# Substitutions in a nanobody against a Chitinophaga protein

The target is a predicted nucleotidyltransferase from Chitinophaga.

Target sequence: MHTYLTDRLPAIREACLIHRIKTLYVFGSVVDGRFRPGESDIDMWVELKRMRKADQAPTLLQIWLSFQQILACEVDLLPKSAIRGVHFKRYLQLYQVKIFDAEDF

Starting nanobody, numbered sequentially along the chain: QVQLVESGGGLVQAGGSLRLSCAASGSDVSKSWVGWYRQAPGKQRELVAAILSTDIILYADSVKGRFTLSRDNAKNTVYLQMNSLKPEDTAVYYCNVARREQYWGQGTQVTVSS

Backbone model:
């Protein structure tokens, strides 16, 4: 996992607590050695804690804005429901890195 | 400076259709979080639909299957196609665009008569 992300993990984890995230994962260039600061996006997928369905999209927006401020780069944020397709799921099983879990706090 | 101009609201009978438009200037909708919120009299503003920067589209349960959110990047414009309209859809509809900051339109009235 690239040091650009690891250096900023404490702030990311604090935002996860504030925004009621259950689990947060990273994948793509930030974990596979291809990440270039100033050029690459950071790919993430998130599971939210239980909440009203009406609150889910507004919560994802606030998370996305917060992570882009903390990381000072483009963030591709996927909700758990967008994790589809056999090939993509297999990729995530092999290469995803969990960076936050609410049960550890 | 970012400006959002909503249009396409109006009065329609129940079961009818409207298409809302939000033309953006000063911000690129193709790289933005874009969406529509609505506020009925005496109620809190609620999300109707949003397109994430990853092109994932999220809908409120109350409109799923009836409303379709889309984006035309060449025109820098966001659309909300509203079908099978109900009186409870009556509200002021607001366009929302976010990248580093959030921007809001002034709203367009949608009134659905029974």
């Amino acid at each position: 996992m690239h040091t650009y992300l690891t250096d900023r993990l404490p702030a990311i984890r604090e935002a996860c607590l504030i925004h009621r995230i259950k689990t947060l994962y990273v994948f793509g260039s930030v974990v596979d050695g291809r990440f270039r600061p100033g050029e690459s996006d950071i790919d993430m997928w998130v599971e939210l804690k239980r909440m009203r369905k009406a609150d889910q999209a507004p919560t994802l927006l606030q998370i996305w804005l917060s992570f882009q401020q903390i990381l000072a780069c483009e963030v591709d944020l996927l909700p758990k429901s967008a994790i589809r397709g056999v090939h993509f799921k297999r990729y995530l099983q092999l290469y995803q890195v969990k960076i936050f879990d609410a049960e550890d706090f | 400076q970012v400006q959002l101009v909503e249009s396409g609201g109006g009065l329609v009978q129940a079961g009818g259709s409207l298409r809302l438009s939000c033309a953006a200037s000063g911000s690129d909708v193709s790289k933005s979080w874009v969406g529509w919120y609505r506020q009925a009299p005496g109620k809190q503003r609620e999300l109707v639909a949003a397109i994430l920067s990853t092109d994932i589209i999220l809908y409120a349960d109350s409109v799923k299957g009836r409303f379709t959110l889309s984006r035309d990047n060449a025109k820098n414009t966001v659309y909300l196609q509203m079908n099978s309209l109900k009186p409870e859809d009556t509200a002021v509809y607001y366009c929302n665009v976010a990248r580093r900051e959030q921007y809001w339109g002034q709203g367009t009235q949608v009134t659905v008569s029974s």

All structures and binding effects described here are computed, and none has been measured.

## Trial 1: K31P

K31P, in the binder's CDR1, lowers predicted affinity relative to the starting design, which is the first reference. Proline removes a positive charge and restricts the backbone, but neither design docks reliably, so no contact explains the loss.

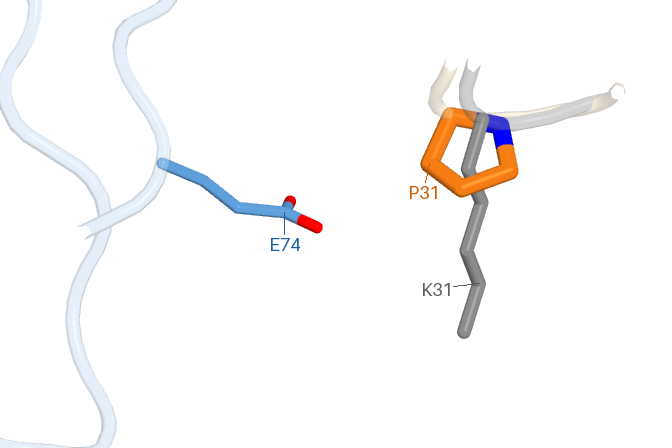
K31P is shown with target Glu74, with the old side chain in gray, the new in orange and the target in blue. Dashes in these pictures mark polar contacts in a single prediction; a bond that most other predictions lack is treated as absent in the text.

## Trial 2: S53T

The CDR2 substitution S53T gives a poorer predicted binder. Threonine keeps the hydroxyl and adds a methyl branch, whose effect cannot be traced while the binding mode is uncertain.

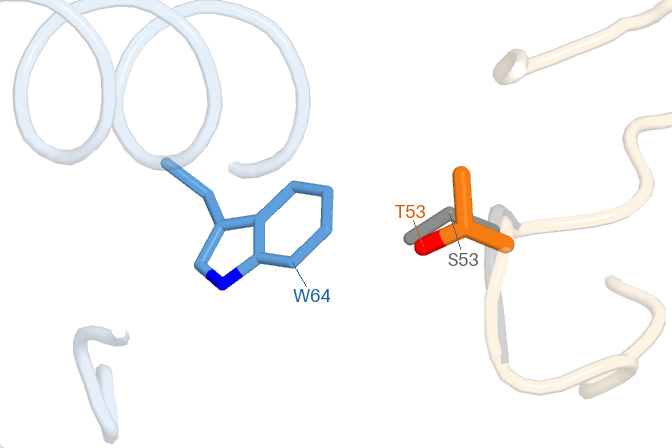
S53T is shown with target Trp64, the old binder overlaid on the new pose.

## Trial 3: R99E

Predicted affinity falls with R99E. The substitution turns a positive CDR3 charge negative, but neither side chain has a dependable partner in these models.

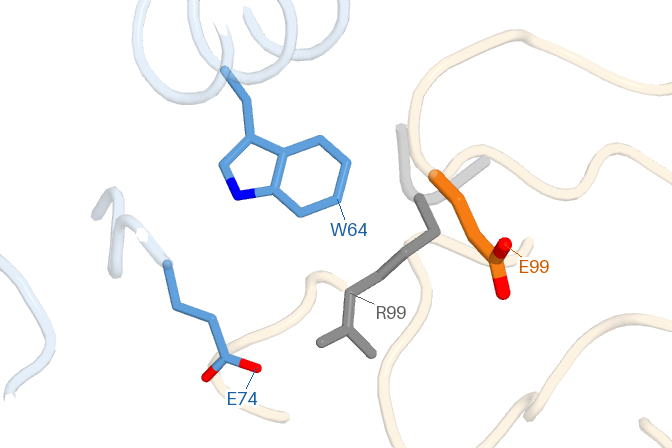
R99E is shown with target Trp64 and Glu74.

## Trial 4: Q102N

The Q102N variant is a poorer predicted binder. This CDR3 amide side chain becomes one carbon shorter, and the complex stays too ill defined to suggest a cause.

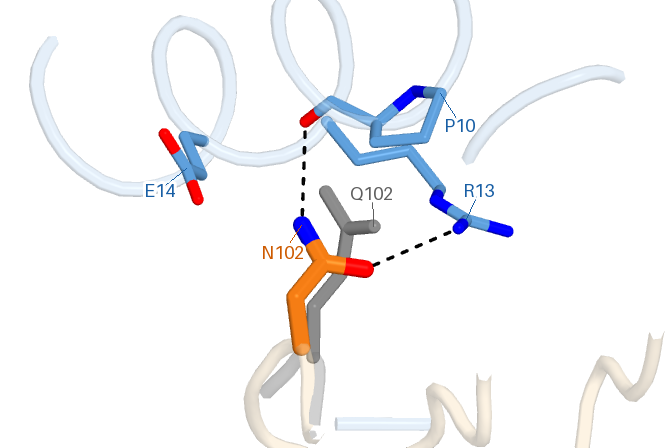
Q102N is shown with target Pro10, Arg13 and Glu14, the old binder overlaid on the new pose.

## Trial 5: L52I

With L52I in CDR2, predicted affinity falls. The hydrophobic side chain now branches closer to the backbone, again without a trustworthy pose to interpret.

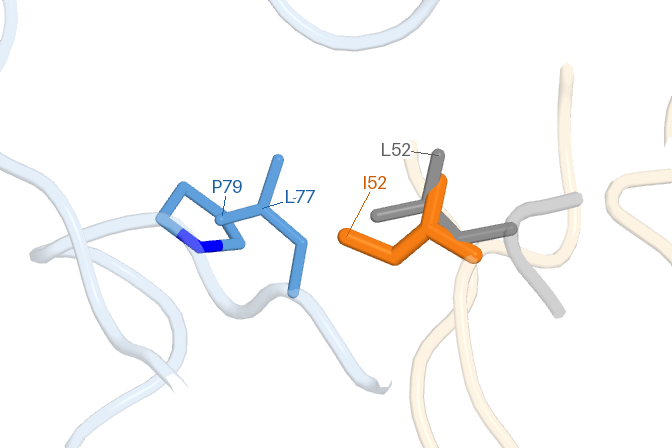
L52I is shown with target Leu77 and Pro79.

## Trial 6: R99N

R99N yields a poorer predicted binder. Neutralizing and reversing this charge both cost something, which suggests that arginine is useful here, although the docking is unresolved.

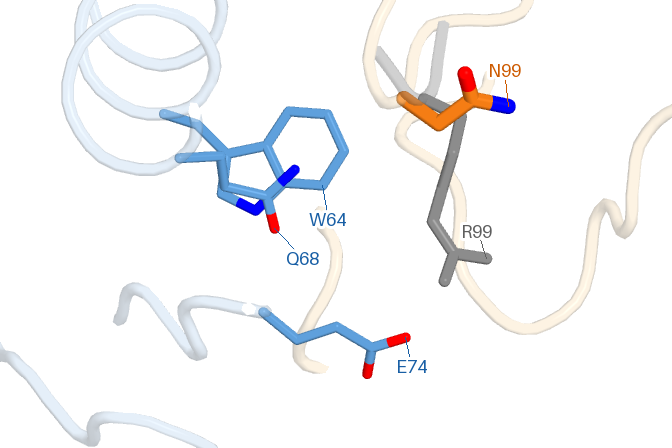
R99N is shown with target Trp64, Gln68 and Glu74.

## Trial 7: L58W

L58W leaves predicted affinity about the same. A large aromatic ring at this CDR2 position does not settle the binder on the target, and the starting design remains the reference.

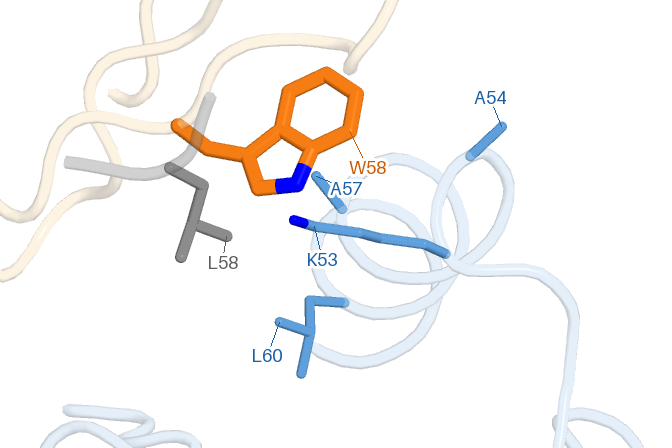
L58W is shown with target Lys53, Ala54, Ala57 and Leu60.

## Trial 8: L58M

Predicted affinity rises with L58M, and this design becomes the reference. A well-defined pose now emerges, with binder Met58 resting against Gln56, Ala57 and Leu60 on a target helix. Flexible, unbranched methionine may follow this surface more closely than branched leucine or rigid tryptophan.

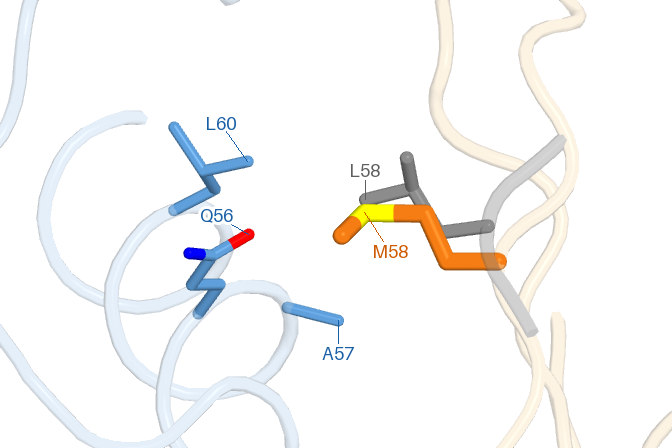
L58M is shown with target Gln56, Ala57 and Leu60.

## Trial 9: W33S

W33S makes a far poorer predicted binder. In the reference, CDR1 Trp33 covers Ala57, Leu60, Leu61 and Trp64, a hydrophobic face of the same target helix. With serine the pose becomes unreliable, probably because a small polar group cannot cover that face.

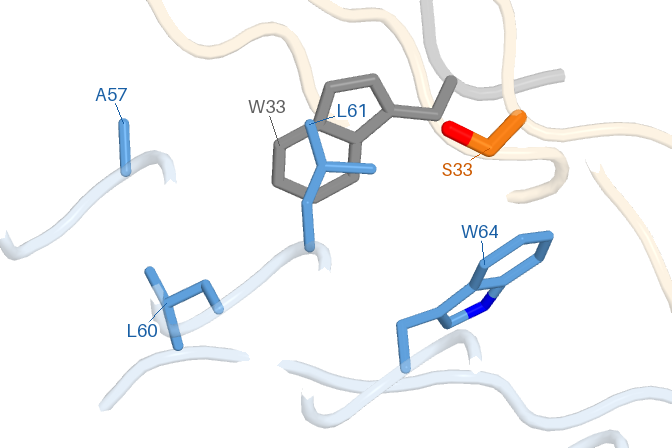
W33S is shown with target Ala57, Leu60, Leu61 and Trp64.

## Trial 10: I56V

I56V gives a better predicted binder and is carried forward. In CDR2, Ile56 contacts target Pro79 and Ala82, whereas valine, one carbon smaller, reaches only Ala82. Binder Thr54 meanwhile gains packing against target Leu77, so the reduced bulk may let the loop sit better along the target strand.

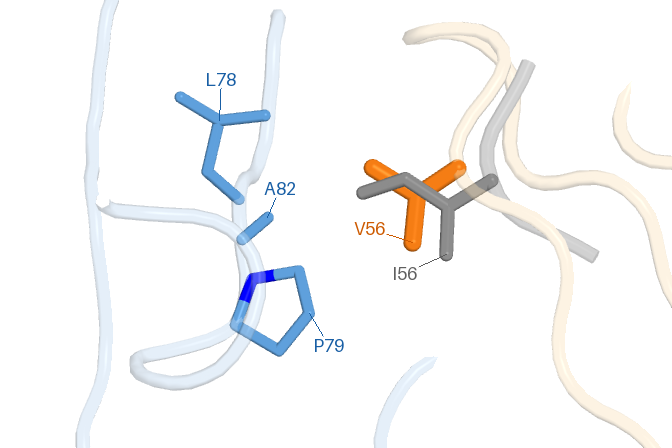
I56V is shown with target Leu78, Pro79 and Ala82.

## Trial 11: W33A+V56Y

Predicted affinity falls sharply with W33A+V56Y. Alanine removes the ring that covers the target helix, tyrosine adds bulk where valine meets target Ala82, and the binder no longer docks reliably. Loss of the ring could be enough, given W33S, but the two effects are not separated.

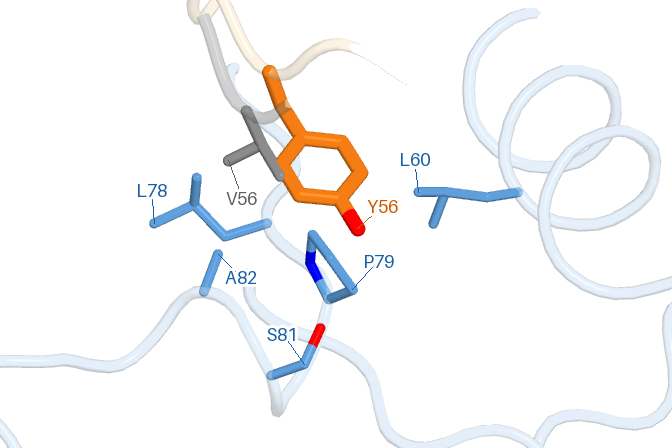
V56Y is shown with target Leu60, Leu78, Pro79, Ser81 and Ala82.

## Trial 12: W33F

W33F raises predicted affinity and joins the reference. Phe33 keeps tryptophan's contacts with target Ala57, Leu61 and Trp64 but gives up Leu60. Elsewhere, binder Met58 regains contact with target Gln56, and binder Arg100 loses a salt bridge to target Glu74. The smaller ring may fit the helix better, though the contacts alone do not account for the gain.

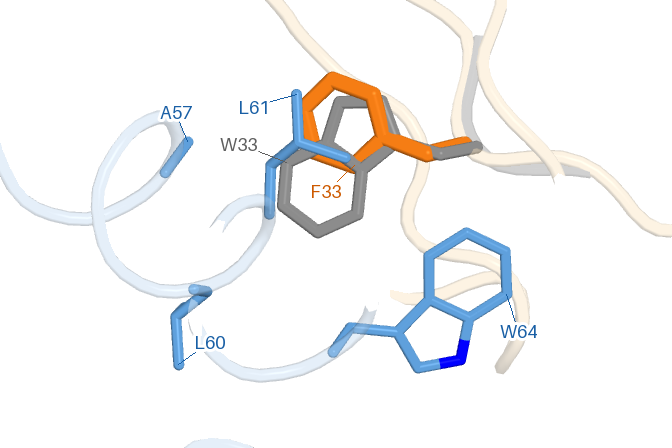
W33F is shown with target Ala57, Leu60, Leu61 and Trp64.

## Trial 13: T54N+Y59F

The CDR2 pair T54N+Y59F produces a far better predicted binder, which becomes the reference. Thr54 lies against target Asp76, Leu77 and Leu78 and hydrogen-bonds to the Leu77 backbone. Asn54 keeps that bond and trades the packing for a hydrogen bond to Asp76. Tyr59 has no consistent target contact, and Phe59 only grazes target Lys53.

Binder Ala98 also gains contact with target Leu61. The binder loses the Phe33 packing and Ser53 hydrogen bond to target Trp64, along with Leu52 packing on target Pro79. An amide bonding to both the strand backbone and its acidic side chain plausibly explains the gain, but neither substitution is tested alone.

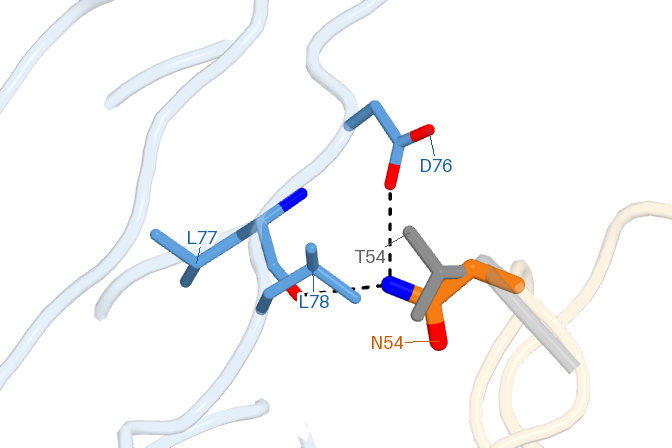
T54N is shown with target Asp76, Leu77 and Leu78.

## Trial 14: S53Y+N96G

With S53Y+N96G, predicted affinity falls steeply. In the reference, CDR2 Ser53 sits against target Trp64, and CDR3 Asn96 brushes target Leu61. The variant has no dependable pose. Tyrosine may crowd the interface, or glycine may loosen CDR3, and the trial cannot distinguish these causes.

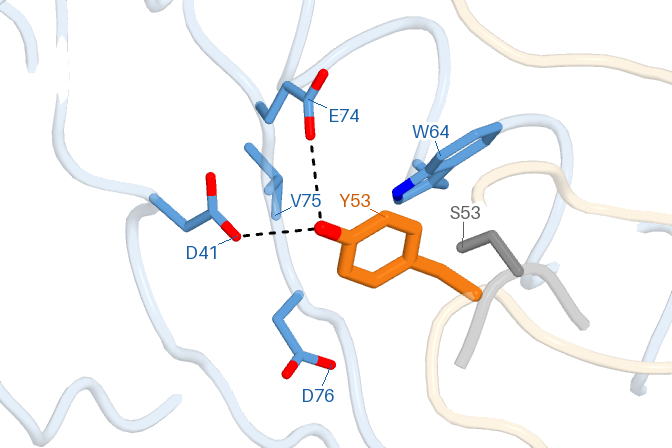
S53Y is shown with target Asp41, Trp64, Glu74, Val75 and Asp76.

## Trial 15: F33S

The F33S variant is a much poorer predicted binder. Removing the ring that meets target Ala57 and Leu61 leaves the docking uncertain. As with W33S, this points to a need for a sizeable hydrophobic group.

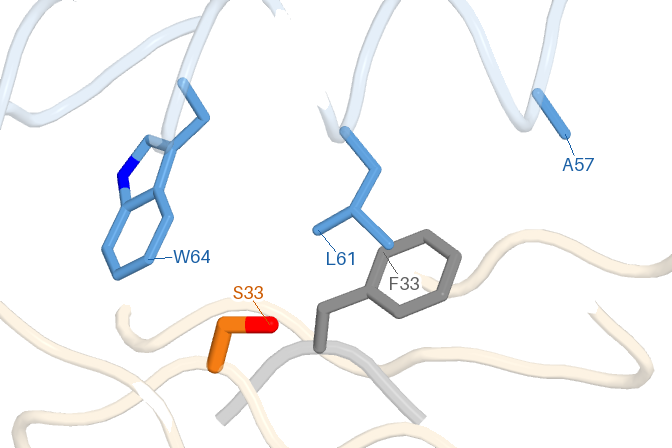
F33S is shown with target Ala57, Leu61 and Trp64.

## Trial 16: F33L+M58Y

F33L+M58Y causes a large fall in predicted affinity. Both reference residues face the target helix, Phe33 at Ala57 and Leu61, and Met58 at Gln56, Ala57 and Leu60. No convincing pose survives their replacement. Leucine may cover too little surface, or tyrosine may be too rigid, but neither can be blamed individually.

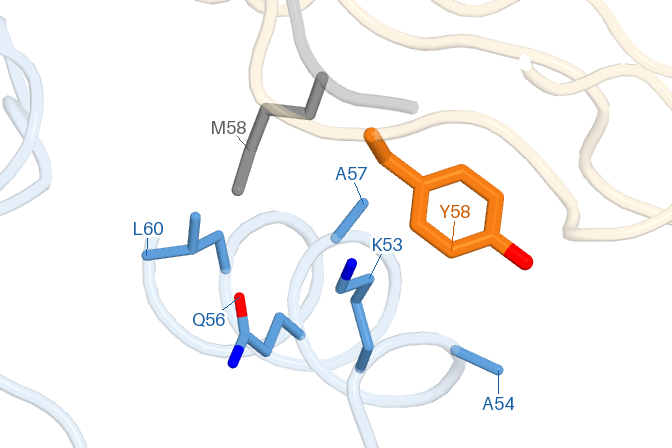
M58Y is shown with target Lys53, Ala54, Gln56, Ala57 and Leu60.

## Trial 17: N54L

N54L gives a far poorer predicted binder. Leucine rests on target Asp76 and Leu78 but lacks asparagine's hydrogen bonds to Asp76 and the Leu77 backbone. Binder Ser53 leaves target Trp64 to contact Asp76 and bond to that backbone, while binder Phe33 exchanges target Ala57 for Trp64. Since leucine is close to asparagine in size, the lost polar bonds are the likely cause.

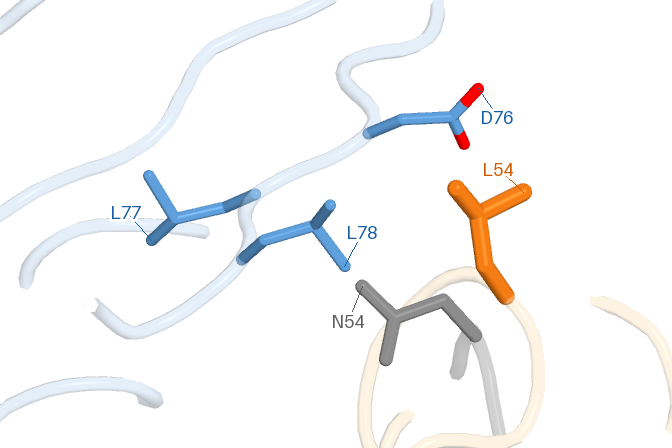
N54L is shown with target Asp76, Leu77 and Leu78.

## W33F+T54N+I56V+M58 and Y59F together

The best design is the reference from trial 13, carrying W33F+T54N+I56V+L58M+Y59F. It is a far better predicted binder than the start, with a confidently modelled interface.

Final sequence: QVQLVESGGGLVQAGGSLRLSCAASGSDVSKSFVGWYRQAPGKQRELVAAILSNDVIMFADSVKGRFTLSRDNAKNTVYLQMNSLKPEDTAVYYCNVARREQYWGQGTQVTVSS

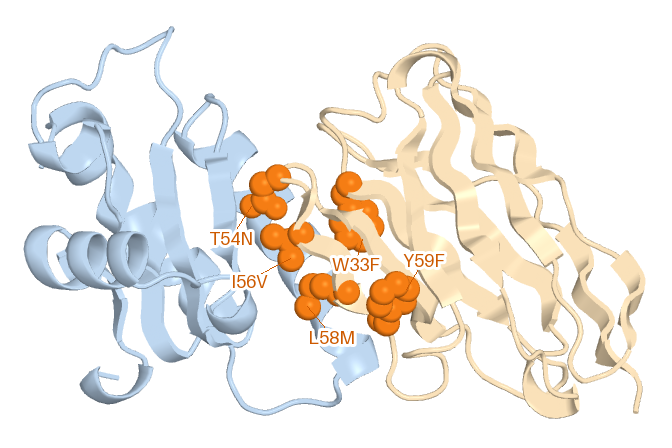
The final complex is shown with the target in pale blue, the binder in pale orange and the substituted side chains as orange spheres.

## What the predictions favor

The predictions favor hydrophobic cover for the target helix bearing Ala57, Leu60 and Leu61. Binder position 33 does best with an aromatic ring, phenylalanine ahead of tryptophan, and position 58 with flexible methionine. Unchanged binder residues extend this cover: framework Tyr37 and Leu47 meet target Pro58, while Ala98 and Gln102 meet target Leu61.

Along the target strand, the preference is for a hydrogen-bonding side chain at binder position 54, where asparagine engages Asp76 and the Leu77 backbone. Its neighbors do best when compact, with Ser53 against target Trp64 and Val56 against target Pro79 and Ala82 in the final model. Positive charge in CDR3 also appears useful, as Arg99 and Arg100 both form salt bridges with target Glu74 in that model.

The clearest choices to avoid are serine at binder position 33 and leucine at 54. Tyrosine at 53, 56 or 58 is suspect, although each is tested only alongside another substitution. Replacing Arg99 is also disfavored, on evidence from designs whose poses are uncertain.